User: How can a nanobody grip a site where aromatic rings and prolines lie among acidic side chains, partly on loops and partly on helix? The target is a bacterial DUF433 domain-containing protein.

Target sequence: MKARFPVPGLERITFDPEVMGGRACIRDTRVTVSLILNLLANGMQVHEILEAYPYLEPEDIHQALKYAAWLSEEWVVPLSPETP

Starting nanobody: QVQLVESGGGSVQAGGSLRLSCAASGSTSRILVMGWFRQAPGKEREGVAALNKRDGSTYYADSVKGRFTVSLDNAKNTVYLQMNSLKPEDTALYYCAALASYYDSSGGPDAKLYWGQGTQVTVSA

Model: It has to cover the nonpolar surfaces while leaving the charges solvated or paired. None of these binders has been made or assayed, so all structures and outcomes are predictions. Numbering runs sequentially along each chain, without an antibody scheme.

At the start, binder V33 and A50 rest against target loop residues F5 and P8. CDR3 reaches target F15, P17, L71 and W75, and framework R45 forms a salt bridge with target E18.

User: What do G107L and D110Y do together in CDR3?

Model: The pair is predicted to boost binding, and this design becomes the current lead. Position 107 has no steady contact as glycine or leucine. D110 grazes target R23, Y67 and L71, whereas Y110 grazes only L71. Elsewhere, binder Y59 gains target E11 and binder L113 gains target F15, while binder S57 loses its packing against target P8. These contacts do not clearly explain the gain, and neither change can be credited alone.

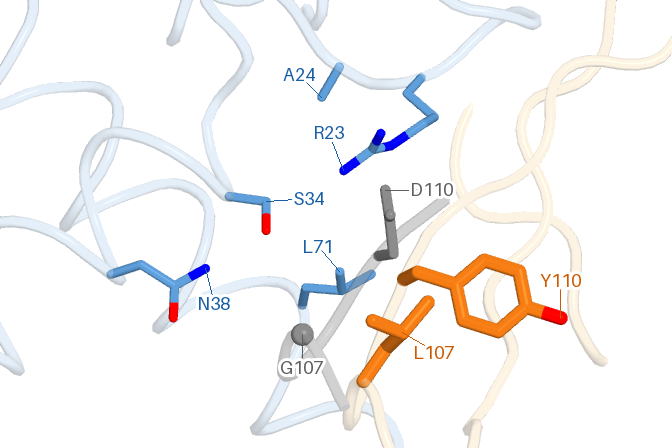
G107L and D110Y, with old side chains gray, new ones orange, and target residues including R23 and L71 blue. Each close-up shows one of several predicted models, with close polar atoms joined by dashes; the text goes by what most predictions agree on, which may be fewer bonds.

User: With those kept, what about N52K in CDR2?

Model: It is predicted to diminish binding sharply. N52 lies against target P8, and with lysine the nanobody has no reliable placement. A long, charged side chain may fit poorly beside that proline.

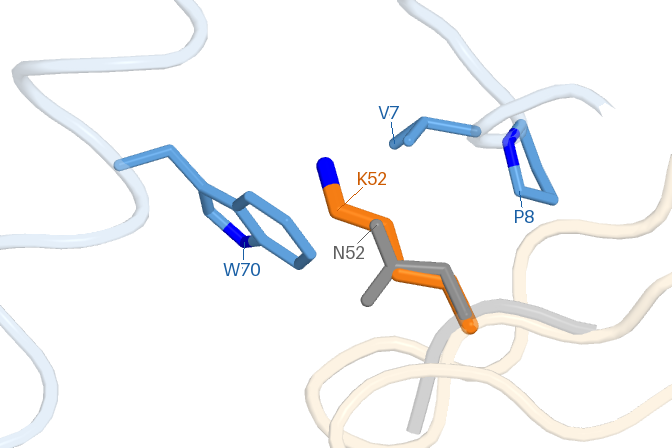
N52K overlaid on the earlier pose, with target V7, P8 and W70.

User: And A50K, also in CDR2?

Model: Predicted binding is greatly diminished. The alanine's methyl group nestles against target F5 and P8, while the variant yields no dependable complex. Lysine probably brings too much bulk, along with a charge, into a nonpolar spot.

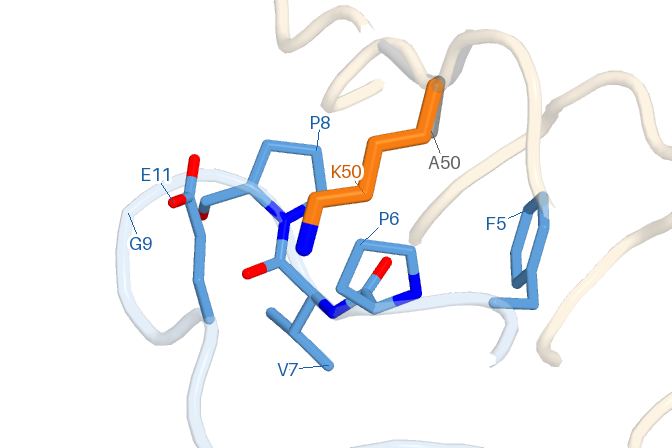
A50K overlaid on the earlier pose, near target F5, P6 and P8.

User: What if N52K comes with L107G?

Model: That design is predicted to diminish binding severely. In the current lead, N52 touches target P8 and L107 has no lasting partner. The variant's contacts are uncertain, but restoring glycine evidently does not offset the lysine.

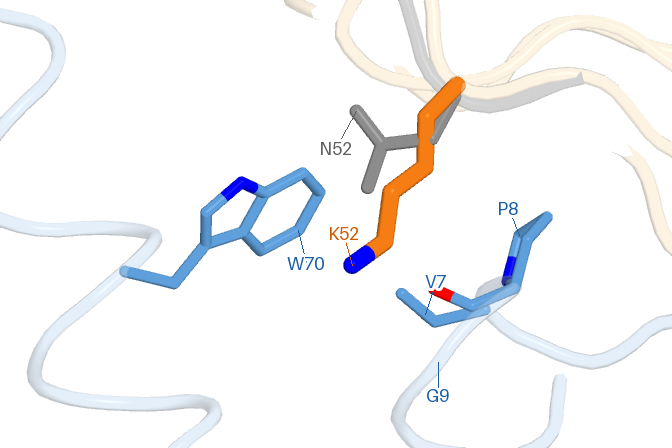
N52K on the earlier pose, beside target V7, P8, G9 and W70.

User: How does A50I fare?

Model: It greatly diminishes predicted binding. Alanine's fit against target F5 and P8 gives way to no trustworthy arrangement. Since uncharged isoleucine suffers as lysine does, size is the likely shared problem.

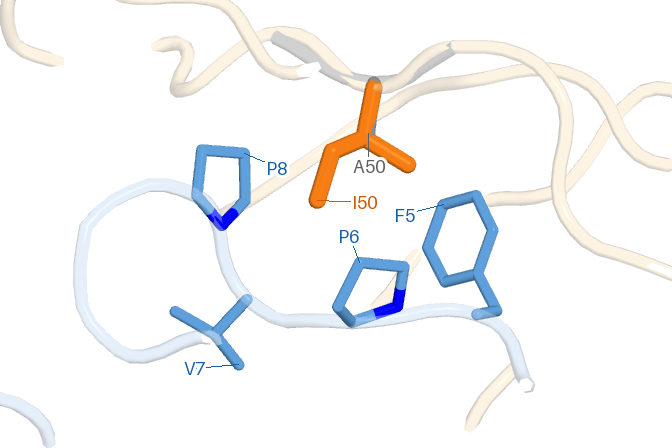
A50I on the earlier pose, beside target F5 through P8.

User: What about N52K with Y102T in CDR3?

Model: Together they are predicted to diminish binding steeply. N52 meets target P8 and Y102 only brushes target W75, and the variant cannot be placed with confidence. N52K does comparable harm alone, so the threonine's effect is unknown.

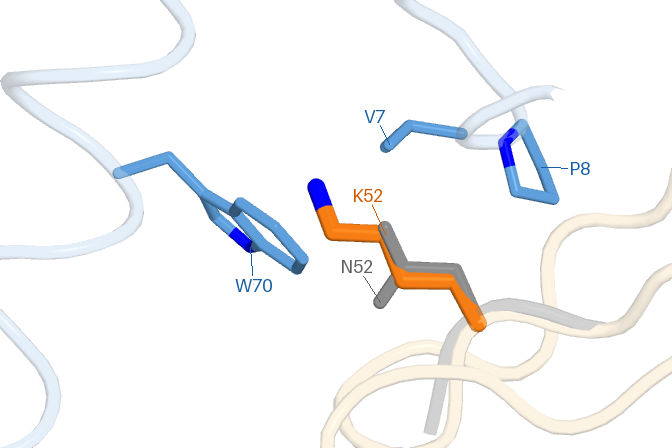
N52K superimposed on the earlier pose, with target V7, P8 and W70.

User: What does A111L do in CDR3?

Model: This change is predicted to boost binding, and it joins G107L and D110Y in the current lead. Alanine packs only against target F15. Leucine keeps that contact and reaches the target's helical Y67, W70 and L71, apparently bridging loop and helix with one nonpolar side chain. That seems to outweigh the contacts lost elsewhere: binder V33 with target W70, and binder R54 with target W70 and E74.

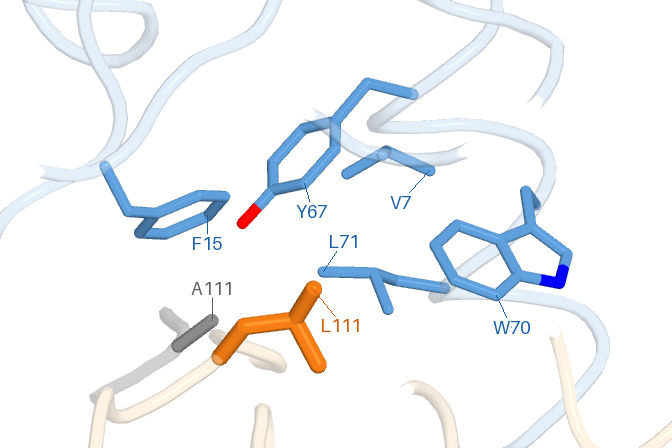
A111L among target V7, F15, Y67, W70 and L71.

User: Building on that, how do S101F and Y102F do?

Model: Modelled binding is strongly diminished. In CDR3, S101 sits against target W75, while Y102 now has no steady partner. The variant has no reliable pose. A ring at 101 might crowd the tryptophan, but the two changes are not separated.

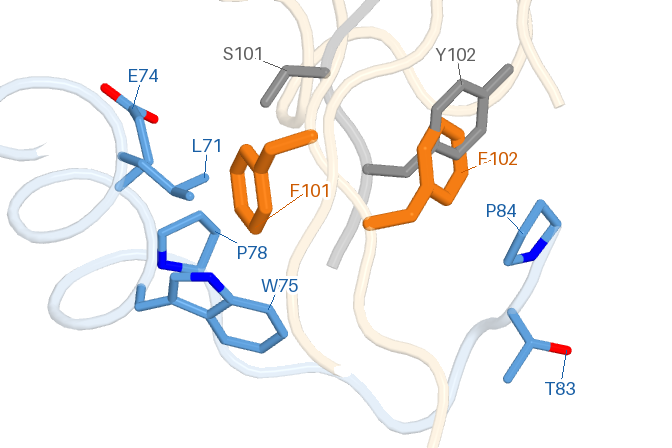
S101F and Y102F near target L71, E74, W75 and P84.

User: And A50I with D55S in CDR2?

Model: This pair is predicted to diminish binding greatly. A50 contacts target F5 and P8, D55 has no consistent contact, and the new side chains cannot be located reliably. Crowding at 50 could be enough to account for it.

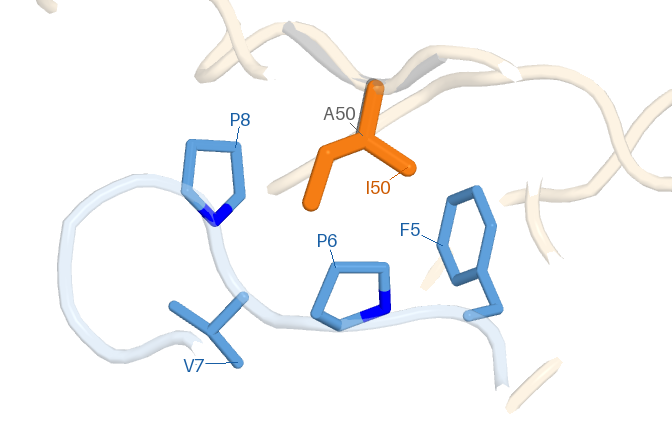
A50I superimposed on the earlier pose, with target F5 through P8.

User: What does D55S do alone?

Model: Even alone, it sharply diminishes predicted binding. The variant lacks a convincing pose although D55 holds nothing steadily on the target, so the contacts do not explain this result.

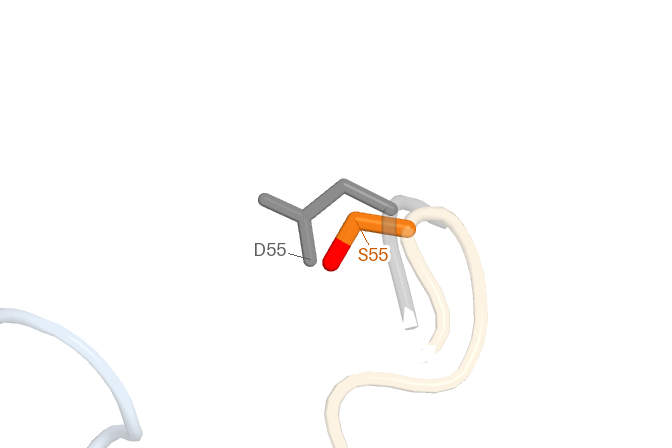
D55S on the earlier pose, with no target residue close enough to draw.

User: How does N52K behave now that the binder has L111?

Model: Again it is predicted to diminish binding heavily. The asparagine's contact with target P8 is replaced by no dependable arrangement, so the added CDR3 packing does not appear to compensate.

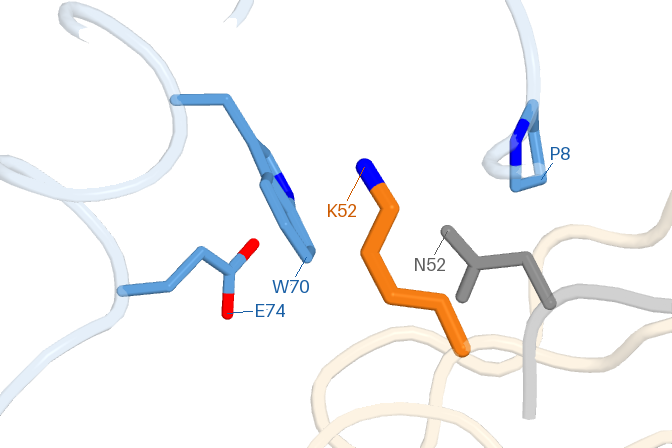
N52K with target P8, W70 and E74.

User: And N52K combined with D55S?

Model: Computed binding is greatly diminished, as with each change separately. Of the original residues, only N52 steadily touches the target, at P8, and the variant finds no credible pose.

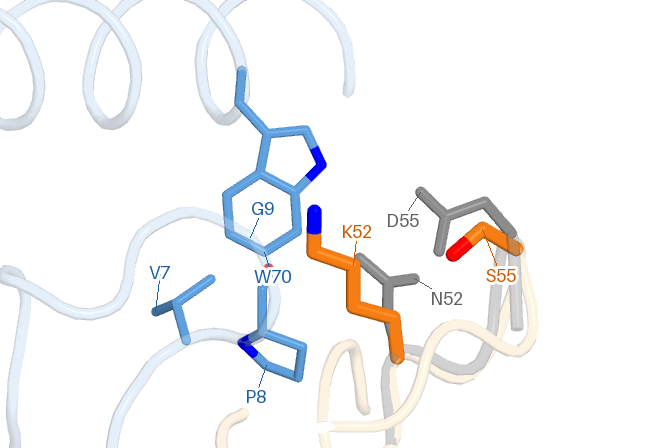
N52K and D55S on the earlier pose, near target P8 and W70.

User: What about A50I alone on the current lead?

Model: It is predicted to diminish binding markedly here too. Alanine fits against target F5 and P8, whereas isoleucine leaves the complex uncertain, again suggesting little spare room.

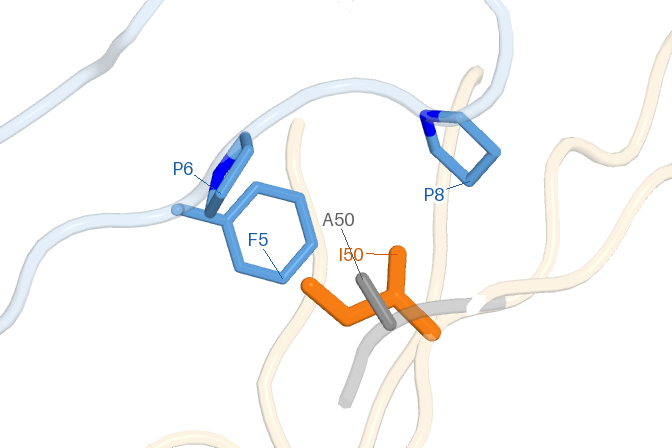
A50I with target F5, P6 and P8.

User: What happens when A50I and N52K come together?

Model: They greatly diminish predicted binding. The nanobody shifts, so that I50 touches target F5, P6 and W70 in place of alanine's F5 and P8. K52 also leaves target P8. It lies against target W70 and E74, hydrogen bonds to the W70 backbone, and forms salt bridges with E73 and E74.

Binder V33 trades target P8 for W70, and binder R54 and Y59 gain target E74 and V7, respectively. Meanwhile, binder L32 loses target W70 and binder F37 loses target P17. The new salt bridges apparently cannot repay the disturbed packing around the prolines.

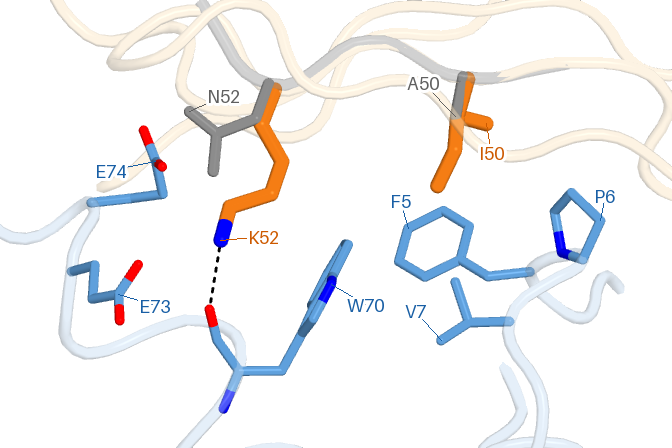
A50I and N52K, with the old binder laid onto the new pose, near target F5, W70, E73 and E74.

User: What does G35E do in CDR1?

Model: It is predicted to diminish binding severely. G35 just grazes target F5, and the glutamate variant has no reliable placement. A charged side chain probably lacks both room and water beside that ring.

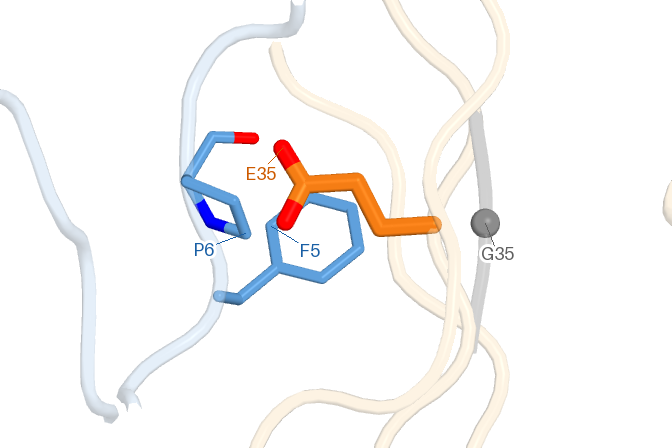
G35E on the earlier pose, with target F5 and P6.

User: How about A50I with Y102T?

Model: Expected binding is much diminished. The pose moves, and I50 keeps target F5 but exchanges P8 for P6. Position 102 has no steady contact either way. Binder W115 gains target A3, but binder F37 and R45 come off target P17, and R45 loses its salt bridge to target D16. Bulk at 50 may displace the framework, though this design does not isolate it.

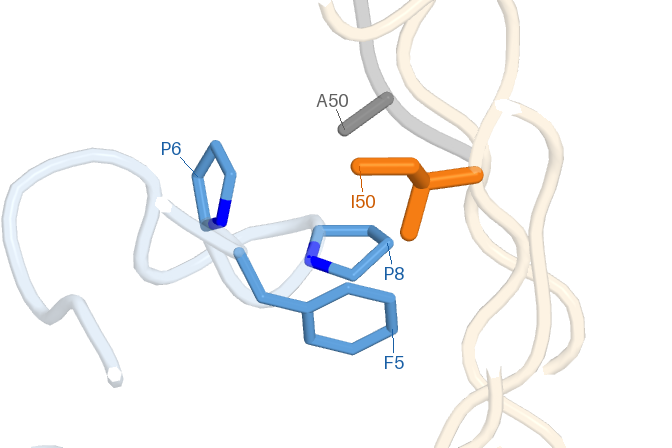
A50I beside target F5, P6 and P8.

User: And N52G with L113Y in CDR3?

Model: These are predicted to diminish binding substantially. N52 rests on target P8, L113 spans target F15, D16 and P17, and the variant cannot be placed reliably. Glycine may remove useful packing, tyrosine may crowd the loop, or both.

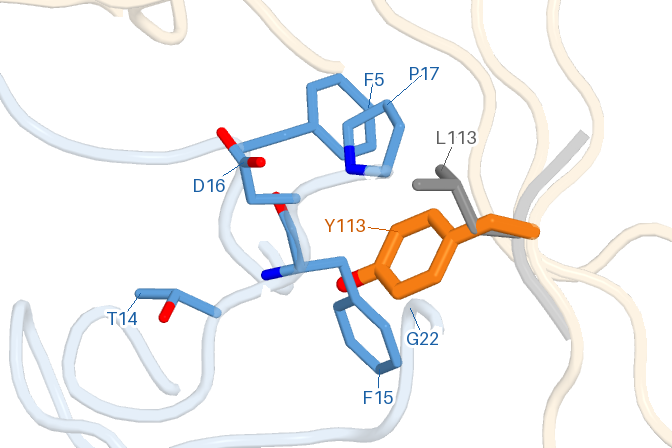
L113Y on the earlier pose, near target F15, D16 and P17.

User: What about G108S with L111A?

Model: Predicted binding is sharply diminished. Position 108 has no lasting contact before or after. Alanine at 111 only skims target F15, Y67 and L71 and no longer reaches W70. Binder L113 gains target F5, but binder L99 loses it, and binder Y59 loses target E11. Given the earlier A111L result, losing leucine is the likely cause, although serine may contribute.

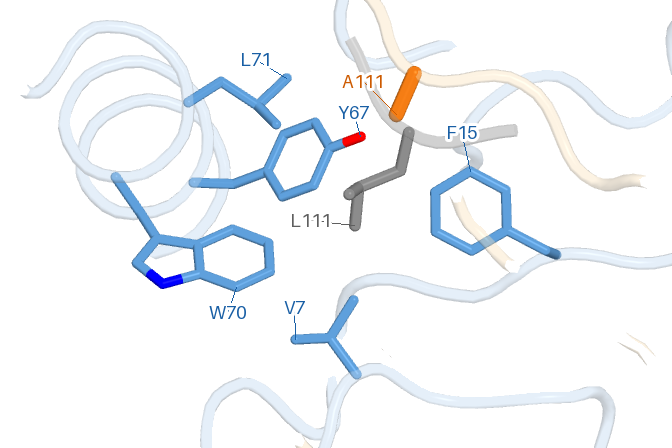
L111A among target F15, Y67, W70 and L71.

User: What does S57T do in CDR2?

Model: It is predicted to diminish binding greatly. S57 lightly touches target P8, and threonine leaves no dependable pose. Its added methyl group might disturb the local fit, but so slight a contact explains little.

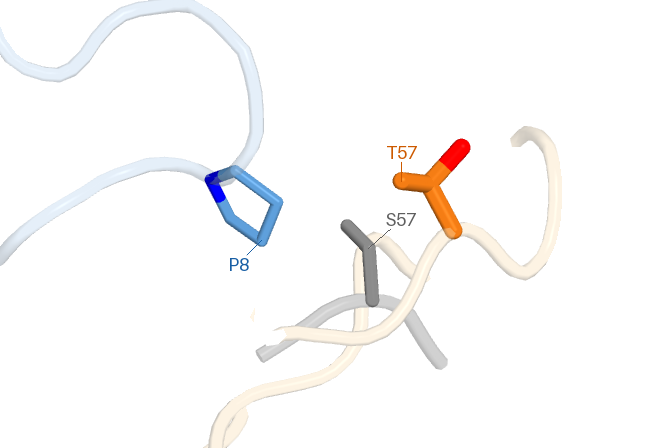
S57T with target P8.

User: Which design comes out best overall?

Model: The one carrying G107L, D110Y and A111L. It is predicted to bind far better than the start, with moderate confidence in the modelled interface.

Its sequence: QVQLVESGGGSVQAGGSLRLSCAASGSTSRILVMGWFRQAPGKEREGVAALNKRDGSTYYADSVKGRFTVSLDNAKNTVYLQMNSLKPEDTALYYCAALASYYDSSLGPYLKLYWGQGTQVTVSA

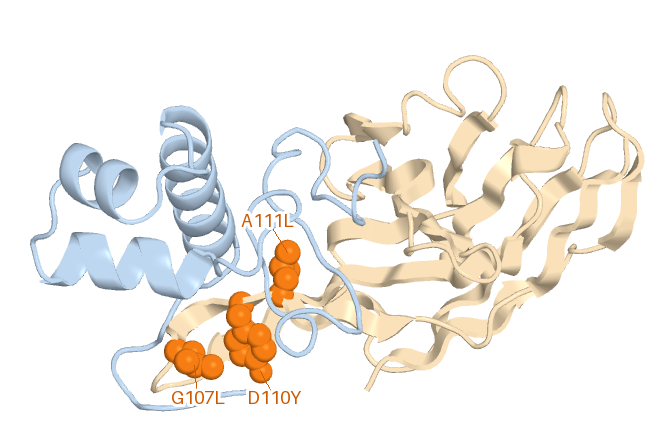
The whole final complex, with the target pale blue, the binder pale orange and the changed side chains as orange spheres.

User: So what does this target want from a binder?

Model: The predictions favor closely fitted nonpolar packing. Leucine at binder 111 links target F15 to Y67, W70 and L71. Binder V33, A50, A97 and L99 cover target F5, while binder F37, L113 and W115 cover target P17. Positive charge suits binder R45, which pairs with target D16 and E18. Binder L107 and Y110 are favored as a pair, for unclear reasons.

Near target F5 and P8, the predictions favor keeping the binder's compact G35, A50, N52 and S57, and they also favor D55 despite its lack of steady contact. They argue against paired phenylalanines at binder 101 and 102, against shortening L111, and against adding bulk or charge at binder 35, 50 or 52, even when that offers new salt bridges.